# Reading an antibody interface with PDI5, side chain by side chain

Our target is the protein disulfide isomerase PDI5 from Hexamita inflata.

Target sequence: MFLLSVNILMATDITGDIDNELMKEQWTFVRFYAPWCAYTQISESKWNQLTESYGDKVRFVDVNCKQLGTKICKEKYDVRGYPAFKLYKNGRYFDLFKATLPRELDVFTEWLNRATSNRRDY

Starting antibody Fv, with VH and VL each numbered sequentially: VH: EVQLVESGAEVKKPGSSVKVSCKASGGTLDNYFVSWVRQAPGQGLEWMGGIVPIYDKTNYAQKFQGRVTITADRSTSTVYMELSGLRSEDTAVYYCARSPDMYKRVEMELWGRGTLVTVSS VL: QSVLTQPPSASGTPGQRVTISCSGSSSNIGTRYVYWYQQLPGTAPKLLIYRDDQRPSGVPDRFSGSKSGTSASLAISGLRSEDEADYYCATIETSTNSGVFGGGTKLTVL

Structure prediction before any mutation:
Amino acid sequence: MFLLSVNILMATDITGDIDNELMKEQWTFVRFYAPWCAYTQISESKWNQLTESYGDKVRFVDVNCKQLGTKICKEKYDVRGYPAFKLYKNGRYFDLFKATLPRELDVFTEWLNRATSNRRDY
Amino acid sequence: EVQLVESGAEVKKPGSSVKVSCKASGGTLDNYFVSWVRQAPGQGLEWMGGIVPIYDKTNYAQKFQGRVTITADRSTSTVYMELSGLRSEDTAVYYCARSPDMYKRVEMELWGRGTLVTVSS
Amino acid sequence: QSVLTQPPSASGTPGQRVTISCSGSSSNIGTRYVYWYQQLPGTAPKLLIYRDDQRPSGVPDRFSGSKSGTSASLAISGLRSEDEADYYCATIETSTNSGVFGGGTKLTVL
């Protein structure tokens, strides 16, 4: 059941140029994933729906930790499990969508609304 | 330089439909969000919806859902807006506008001149 | 009535600083980028401010945008007679995933 209409905007893979790609927009929400983990795609349609509905403010991107290397993901990007969802502000790590949160469209949306509207760096 | 060329003014009767065109001259619309915005005489701007032509992906304002259809012809770099069930309050100037990419729905940096649609009996 | 509230009019004299407010909610201004448009009489709107506080090329730096909470503001310093126009704020309404405009502010330069 993976052959749905191709009318869905898709998240960009930035594995080859992460640091530059993180600087392109004020807000970038990154899914760090491993292809061997089936659950990295548990919300592929939901991930693409986030891009469609919230892509005007938040850039949604993918990093393939098999391609990059799991050691680099762990040591440089502090990825401790897959998938990991991290928010960056102007190229700098800002916040983590905790693994205990449901990976549902409304949960992602409300979390992003709060994270991108709150001042956290006094 | 890219320009948006809209079709000419139209006079329509209540209950009919109108289809306004917006053609990119000197460029493409394929990978951009293209919006339709209207303005009744003496009134403010009203976002109607838009399309990303390469994906044929539309977004409609709730007020116009069911009456508006936005389509694209990629071979001619043209976007269309069709509004059905016309009423006198649909008398307005209809603008097309292009955003800088397919994600920025209300960042309209390039505008057509507008098309006056008059609905009268 | 728009979900974004602007004063219907504003005025100032040449050289003065004028601000135009745009009041919304947490589902729009509070969480999404705000844009400002200038519409000179008889012309199409022109993008004046994007992504809360950025100016397109060709827009003078005497135009500035800001946002606090659920309100946005357009400031025009060094007011000139050519600034006499209608000004609209715009953003995304999250609950409907749609663009919205404010009702507009007619700026008169006295």
């Amino acid at each position: 059941m993976f052959l749905l209409s191709v009318n869905i905007l898709m998240a960009t893979d930035i594995t080859g140029d992460i640091d530059n790609e993180l600087m392109k927009e004020q807000w970038t929400f990154v899914r760090f994933y491993a292809p061997w983990c089936a659950y990295t795609q548990i919300s592929e349609s939901k991930w693409n729906q986030l891009t469609e509905s919230y892509g005007d403010k938040v850039r949604f991107v993918d990093v393939n930790c098999k391609q990059l290397g799991t050691k680099i993901c762990k040591e440089k990007y502090d990825v401790r499990g897959y998938p990991a969802f991290k928010l960056y502000k102007n190229g700098r790590y800002f916040d983590l969508f905790k693994a205990t949160l449901p990976r549902e469209l409304d949960v992602f949306t409300e979390w992003l609304n709060r994270a991108t509207s709150n001042r956290r760096d006094y | 330089e890219v320009q948006l060329v809209e079709s000419g003014a139209e006079v329509k009767k209540p209950g009919s439909s109108v289809k306004v065109s917006c053609k990119a001259s000197g460029g493409t619309l394929d990978n951009y969000f293209v919006s339709w915005v209207r303005q009744a005489p003496g009134q403010g701007l009203e976002w109607m919806g838009g399309i990303v032509p390469i994906y044929d992906k539309t977004n409609y304002a709730q007020k116009f859902q069911g009456r508006v259809t936005i389509t694209a012809d990629r071979s001619t770099s043209t976007v269309y807006m069709e509004l059905s069930g016309l009423r006198s309050e649909d008398t307005a100037v209809y603008y097309c506008a292009r955003s800088p990419d397919m994600y920025k729905r209300v960042e309209m940096e390039l505008w057509g001149r507008g098309t006056l649609v008059t609905v009268s009996s | 009535q728009s979900v974004l509230t602007q004063p219907p009019s504003a005025s100032g004299t040449p050289g003065q600083r004028v601000t135009i407010s745009c009041s919304g909610s947490s589902s729009n201004i509070g969480t999404r980028y705000v844009y400002w448009y200038q519409q000179l009489p008889g012309t199409a709107p022109k993008l004046l401010i994007y992504r809360d506080d950025q100016r397109p090329s060709g827009v003078p730096d005497r135009f500035s945008g800001s946002k606090s909470g659920t309100s946005a503001s357009l400031a025009i310093s060094g007011l000139r007679s050519e600034d006499e126009a209608d000004y609209y704020c715009a953003t995304i309404e999250t609950s409907t995933n749609s663009g919205v405009f404010g009702g507009g502010t007619k700026l008169t330069v006295l």

Nothing here has been made or tested, so every structure and binding effect is a prediction.

## Design 1: VH Y103R

With VH Y103R, the binder is predicted to grip far more loosely than its parent, the best design so far. VH Tyr103, in CDR-H3, rests against the target's Leu9, Thr51 and Gly55. With arginine, no reliable complex emerges. That largely uncharged patch probably suits a flat ring better than a flexible, charged chain. We keep tyrosine.

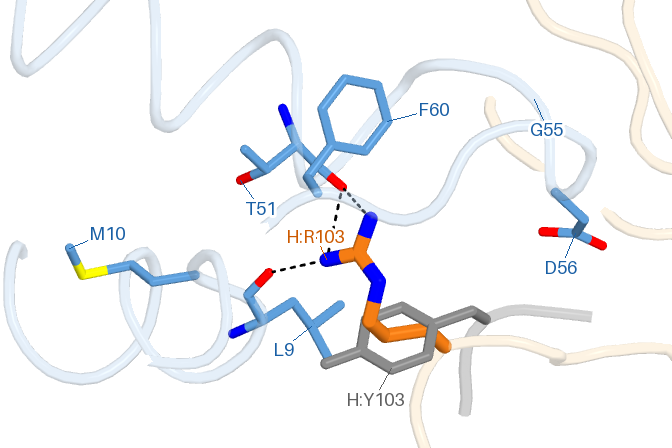
VH Y103R near the target's Leu9, Thr51 and Gly55, with the old side chain gray, the new one orange and target residues blue. Throughout, dashed lines are the polar contacts of just the one model drawn; the description keeps to bonds found in a majority of the models.

## Design 2: VH K104H, VL Y33S and VL I92N

For this triple variant, predicted binding strength shrinks sharply. In the parent, VH Lys104 forms a salt bridge with the target's Glu25 and touches Asp56. VL Tyr33, in CDR-L1, hydrogen-bonds to the target's Gln26 and lies against Asp56 and Lys57, while VL Ile92, in CDR-L3, just grazes Asp56. The variant cannot be placed with confidence, and we cannot single out a cause. All three substitutions are dropped.

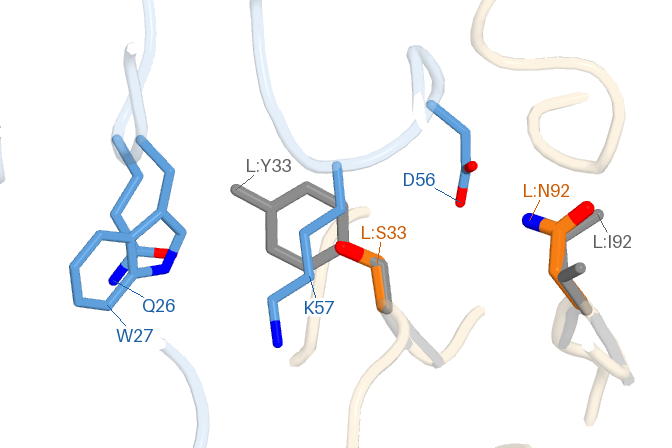
VL Y33S and I92N, overlaid on the parent's pose, near the target's Gln26, Asp56 and Lys57.

## Design 3: VL Y33F

After VL Y33F, the modelled interface is plausibly more stable. Removing the hydroxyl costs the hydrogen bond to the target's Gln26, and the Asp56 contact goes too, but the ring stays against the target's Lys57. Elsewhere, VH Lys57 picks up the target's Leu9. These contacts don't fully explain the gain, though they suggest the ring matters more than its hydroxyl. This becomes our parent.

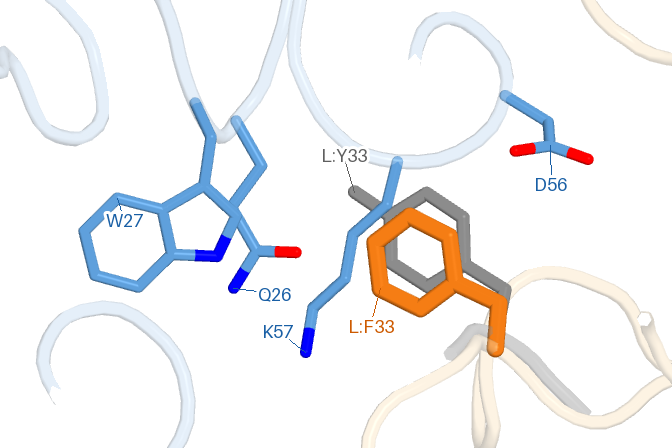
VL Y33F beside the target's Gln26, Asp56 and Lys57.

## Design 4: VH M102K, VH K104R and VL F33Y

The bottom line on these three substitutions is much poorer predicted binding. In the parent, VH Met102 brushes the target's Leu9, VH Lys104 pairs with Glu25, and VL Phe33 leans on the target's Lys57. The variant has no dependable binding mode. Since the starting design accommodates VL Tyr33, suspicion falls on the CDR-H3 changes, but we cannot separate them. The parent stays.

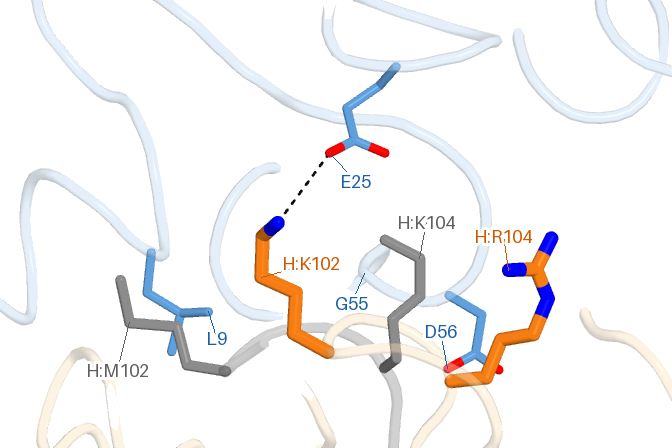
VH M102K and K104R near the target's Leu9, Glu25 and Asp56.

## Design 5: VL I92T

Once we make VL I92T, the binder is expected to hold on far more loosely. Isoleucine sits against the target's Asp56, and threonine hydrogen-bonds to it instead. But look at VH Arg105: it loses its salt bridge to that same aspartate and its hydrogen bond to the target's Ser53 backbone. VH Val52 also leaves the target's Leu9.

VL Asn97 gains a bond to the target's Glu52 backbone, yet the trade is poor, perhaps because threonine competes with the arginine for the aspartate. Isoleucine stays.

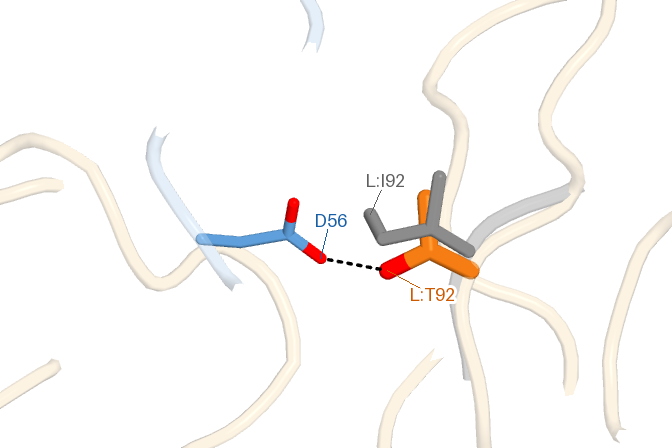
VL I92T next to the target's Asp56.

## Design 6: VL R32Q

For VL R32Q, computed binding strength falls. This CDR-L1 arginine forms a salt bridge with the target's Asp56, hydrogen-bonds to the Ser53 backbone and lies along Tyr54. Glutamine instead bonds to the backbone of Tyr54 and Asp56 and touches Gly55.

VH Tyr103 shifts too, giving up the target's Thr51 and a hydrogen bond to the Met10 backbone for a bond to Thr12. A shorter, neutral side chain apparently cannot replace arginine's reach and charge, so we keep the parent.

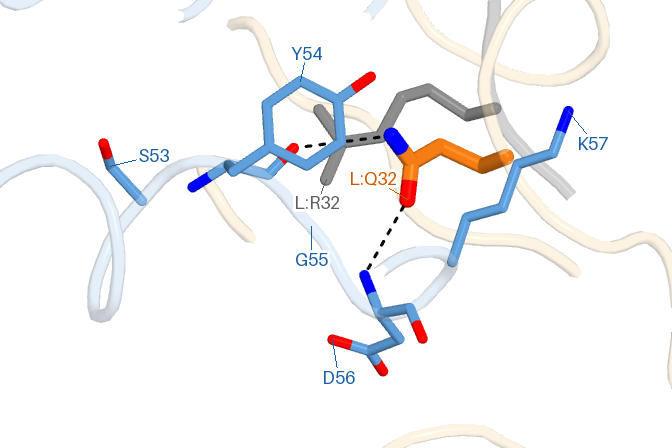
VL R32Q along the target's Ser53, Tyr54, Gly55 and Asp56.

## Design 7: VH Y55P

With VH Y55P, the predicted complex is plausibly more stable. In CDR-H2, the tyrosine contacts the target's Leu9, whereas proline nestles against both Ile8 and Leu9. Next door, the backbone of VH Asp56 gains a hydrogen bond to the target's Asn7. Proline is compact, nonpolar and rigid, and may shape the loop to fit this greasy stretch. We carry it forward.

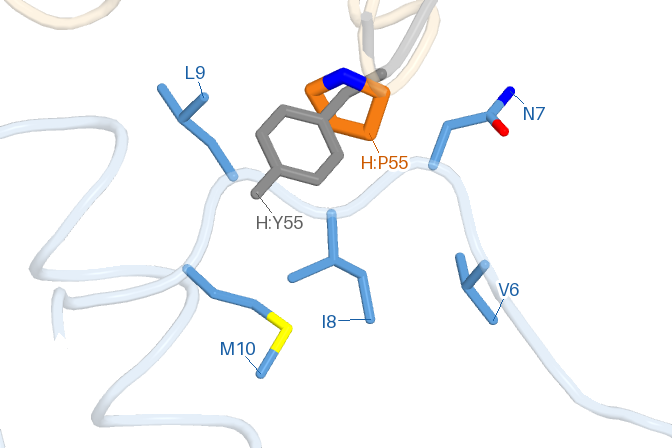
VH Y55P beside the target's Asn7, Ile8 and Leu9.

## Design 8: VL F33M

For VL F33M, the upshot is poorer predicted binding. Methionine meets the target's Lys57 just as phenylalanine does, but VH Met102 loses the target's Leu9 and VL Ile92 loses Asp56. A rigid ring may brace the surrounding loops better than a flexible chain. Phenylalanine remains in the parent.

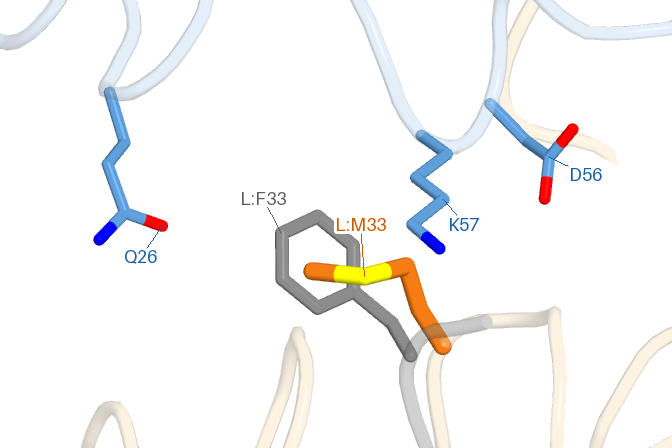
VL F33M near the target's Gln26, Asp56 and Lys57.

## Design 9: VH Y103N

Make VH Y103N, and the binder is predicted to grip much more loosely. Tyrosine spans the target's Leu9, Thr51 and Gly55 and bonds to the Met10 backbone, while asparagine reaches only Gly55. Farther off, VH Pro55 and Met102 lose the target's Ile8 and Leu9, respectively, and VL Arg51 loses its salt bridge to Glu25. A small polar group probably leaves this site underfilled. We discard it.

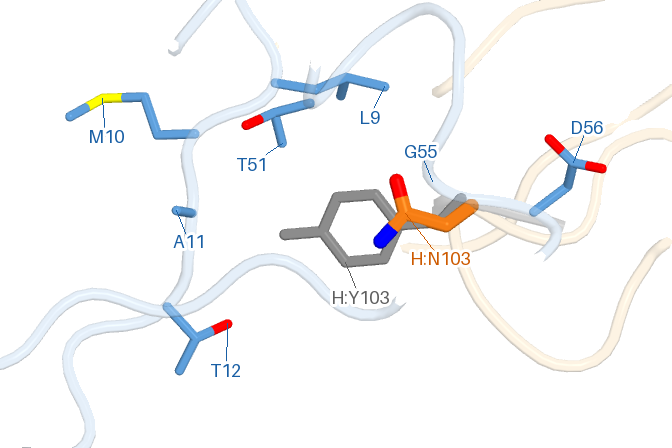
VH Y103N among the target's Leu9, Met10, Thr51 and Gly55.

## Design 10: VH Y103F

For VH Y103F, predicted binding strength persists at about the parent's level. Phenylalanine keeps the packing against the target's Leu9, Thr51 and Gly55, and gives up only the hydrogen bond to Met10. So the ring seems to do most of the work. With nothing clearly gained, we stay with tyrosine.

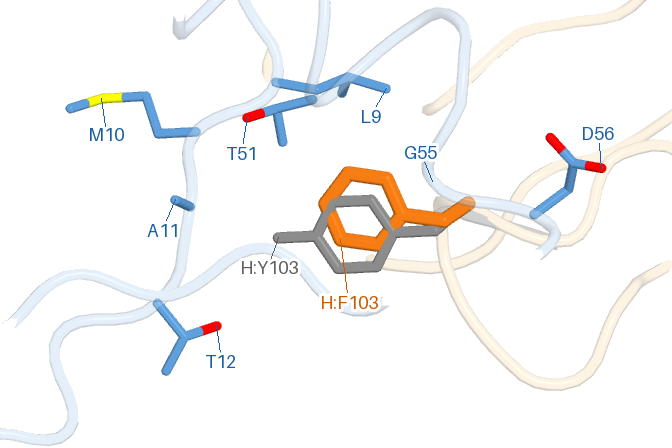
VH Y103F with the target's Leu9, Met10, Thr51 and Gly55.

## Design 11: VH Y103W

After VH Y103W, the computed interface is plausibly less stable. Tryptophan covers the target's Leu9, Thr51 and Gly55, and presses against Met10 where tyrosine makes a hydrogen bond. However, VH Met102 comes off the target's Leu9, and VL Ile92 off Asp56. The larger ring system may hold its neighbors away from the surface. Tyrosine stays.

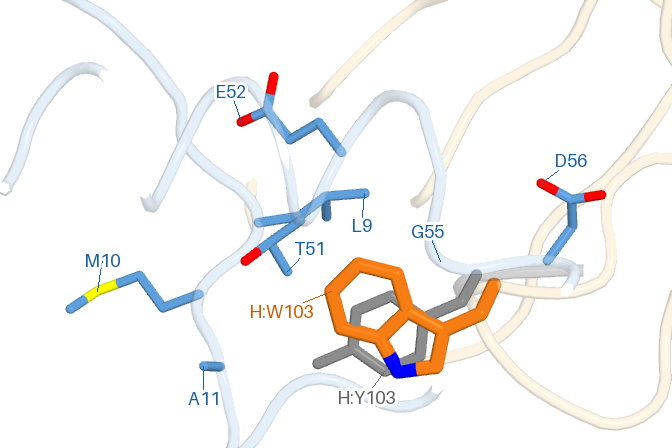
VH Y103W amid the target's Leu9, Met10, Thr51 and Gly55.

## Design 12: VH K104T

The bottom line on VH K104T is far poorer predicted binding. Lysine reaches from CDR-H3 to pair with the target's Glu25, and with threonine we get no trustworthy arrangement of the complex. Threonine has neither the length nor the charge for that salt bridge, which suggests the pairing is an anchor. We retain lysine.

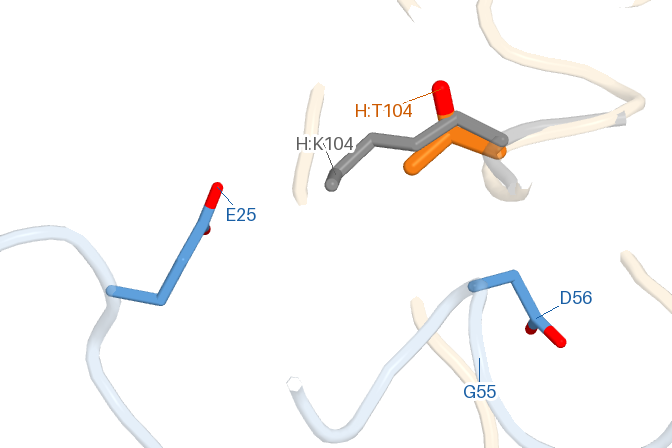
VH K104T, overlaid on the parent's pose, near the target's Glu25 and Asp56.

## Design 13: VL T31S

Once VL T31S is made, we expect a looser grip than the parent's. The backbone of this CDR-L1 residue hydrogen-bonds to the target's Lys57 either way, but only threonine touches Asn113, on a target helix. The missing methyl group is the likely explanation, and we keep threonine.

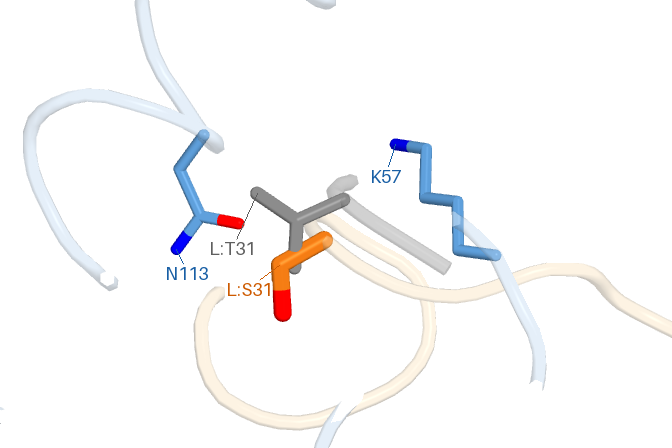
VL T31S near the target's Lys57 and Asn113.

## Design 14: VH D56G, VL F33Y and VL E93D

For this combination, predicted binding strength grows. VH Gly56 only skims the target's Asn7, where the aspartate's backbone makes a hydrogen bond. VL Tyr33 restores the bond to the target's Gln26 and stays against Lys57. VL position 93 has no lasting target contact as either glutamate or aspartate.

Meanwhile, VH Arg105 adds packing and a backbone hydrogen bond to the target's Asp56. VL Arg32 and Arg51 lose their salt bridges to the target's Asp56 and Glu25, respectively, and VL Asn97 leaves Ser53. The contacts give no simple explanation, and no substitution gets individual credit, least of all a reversal of design 3. All three go forward.

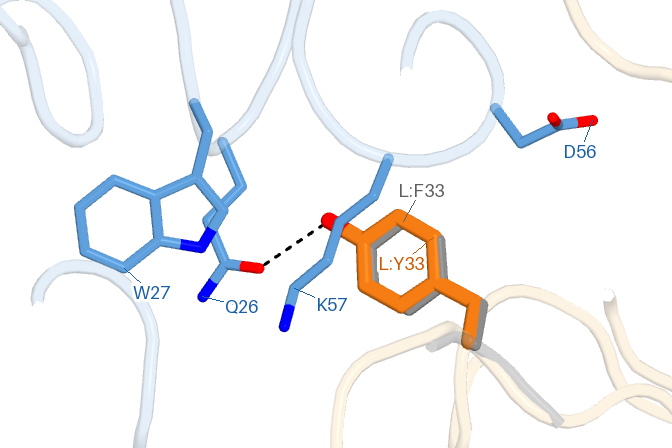
VL F33Y beside the target's Gln26, Asp56 and Lys57.

## Design 15: VL R32I

With VL R32I, the modelled interface is plausibly far less stable. In this parent, the arginine simply lies against the target's Tyr54, yet isoleucine leaves us without a credible complex. That contact alone hardly explains the size of the drop. Since glutamine also falls short, length and positive charge may both matter here. Arginine stays.

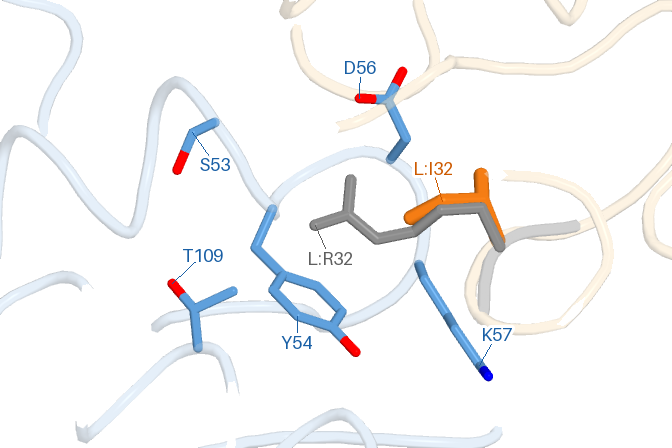
VL R32I, overlaid on the parent's pose, near the target's Ser53, Tyr54 and Asp56.

## What the predictions favor

Our best is design 14, which has a confidently modelled interface and is predicted to bind far better than the starting antibody. It carries VH Y55P, VH D56G and VL E93D, with VL position 33 back at tyrosine.

Its sequence: VH: EVQLVESGAEVKKPGSSVKVSCKASGGTLDNYFVSWVRQAPGQGLEWMGGIVPIPGKTNYAQKFQGRVTITADRSTSTVYMELSGLRSEDTAVYYCARSPDMYKRVEMELWGRGTLVTVSS VL: QSVLTQPPSASGTPGQRVTISCSGSSSNIGTRYVYWYQQLPGTAPKLLIYRDDQRPSGVPDRFSGSKSGTSASLAISGLRSEDEADYYCATIDTSTNSGVFGGGTKLTVL

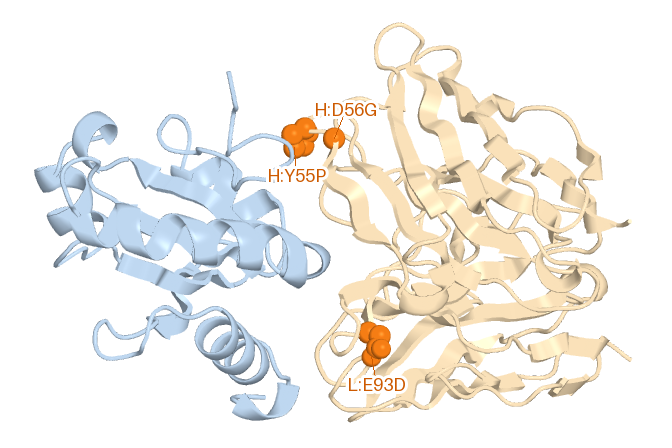
The whole final complex, with the target pale blue, the binder pale orange and side chains that differ from the start as orange spheres.

So what does this target want? Around its Ile8 and Leu9, the predictions favor close nonpolar packing, with proline at VH 55 supported by VH Val52 and Met102. VH 103 calls for a single aromatic ring, tyrosine or phenylalanine, across the target's Leu9, Thr51 and Gly55.

For the acidic residues, they favor long, positive side chains: VH Lys104 at the target's Glu25 and VH Arg105 at its Asp56. VH Lys57 likewise pairs with the target's Glu52, although neither it nor VH Arg105 is varied here. In VL, they favor threonine at 31 against the target's Asn113, arginine at 32 against Tyr54, phenylalanine or tyrosine at 33 against Lys57, and isoleucine at 92 beside Asp56.

They argue against charged, small or oversized residues at VH 103, and against trading away the reach and charge of VH Lys104 or VL Arg32. And they warn against a new hydrogen bond, like that of VL Thr92, that comes at the cost of a neighbor's salt bridge.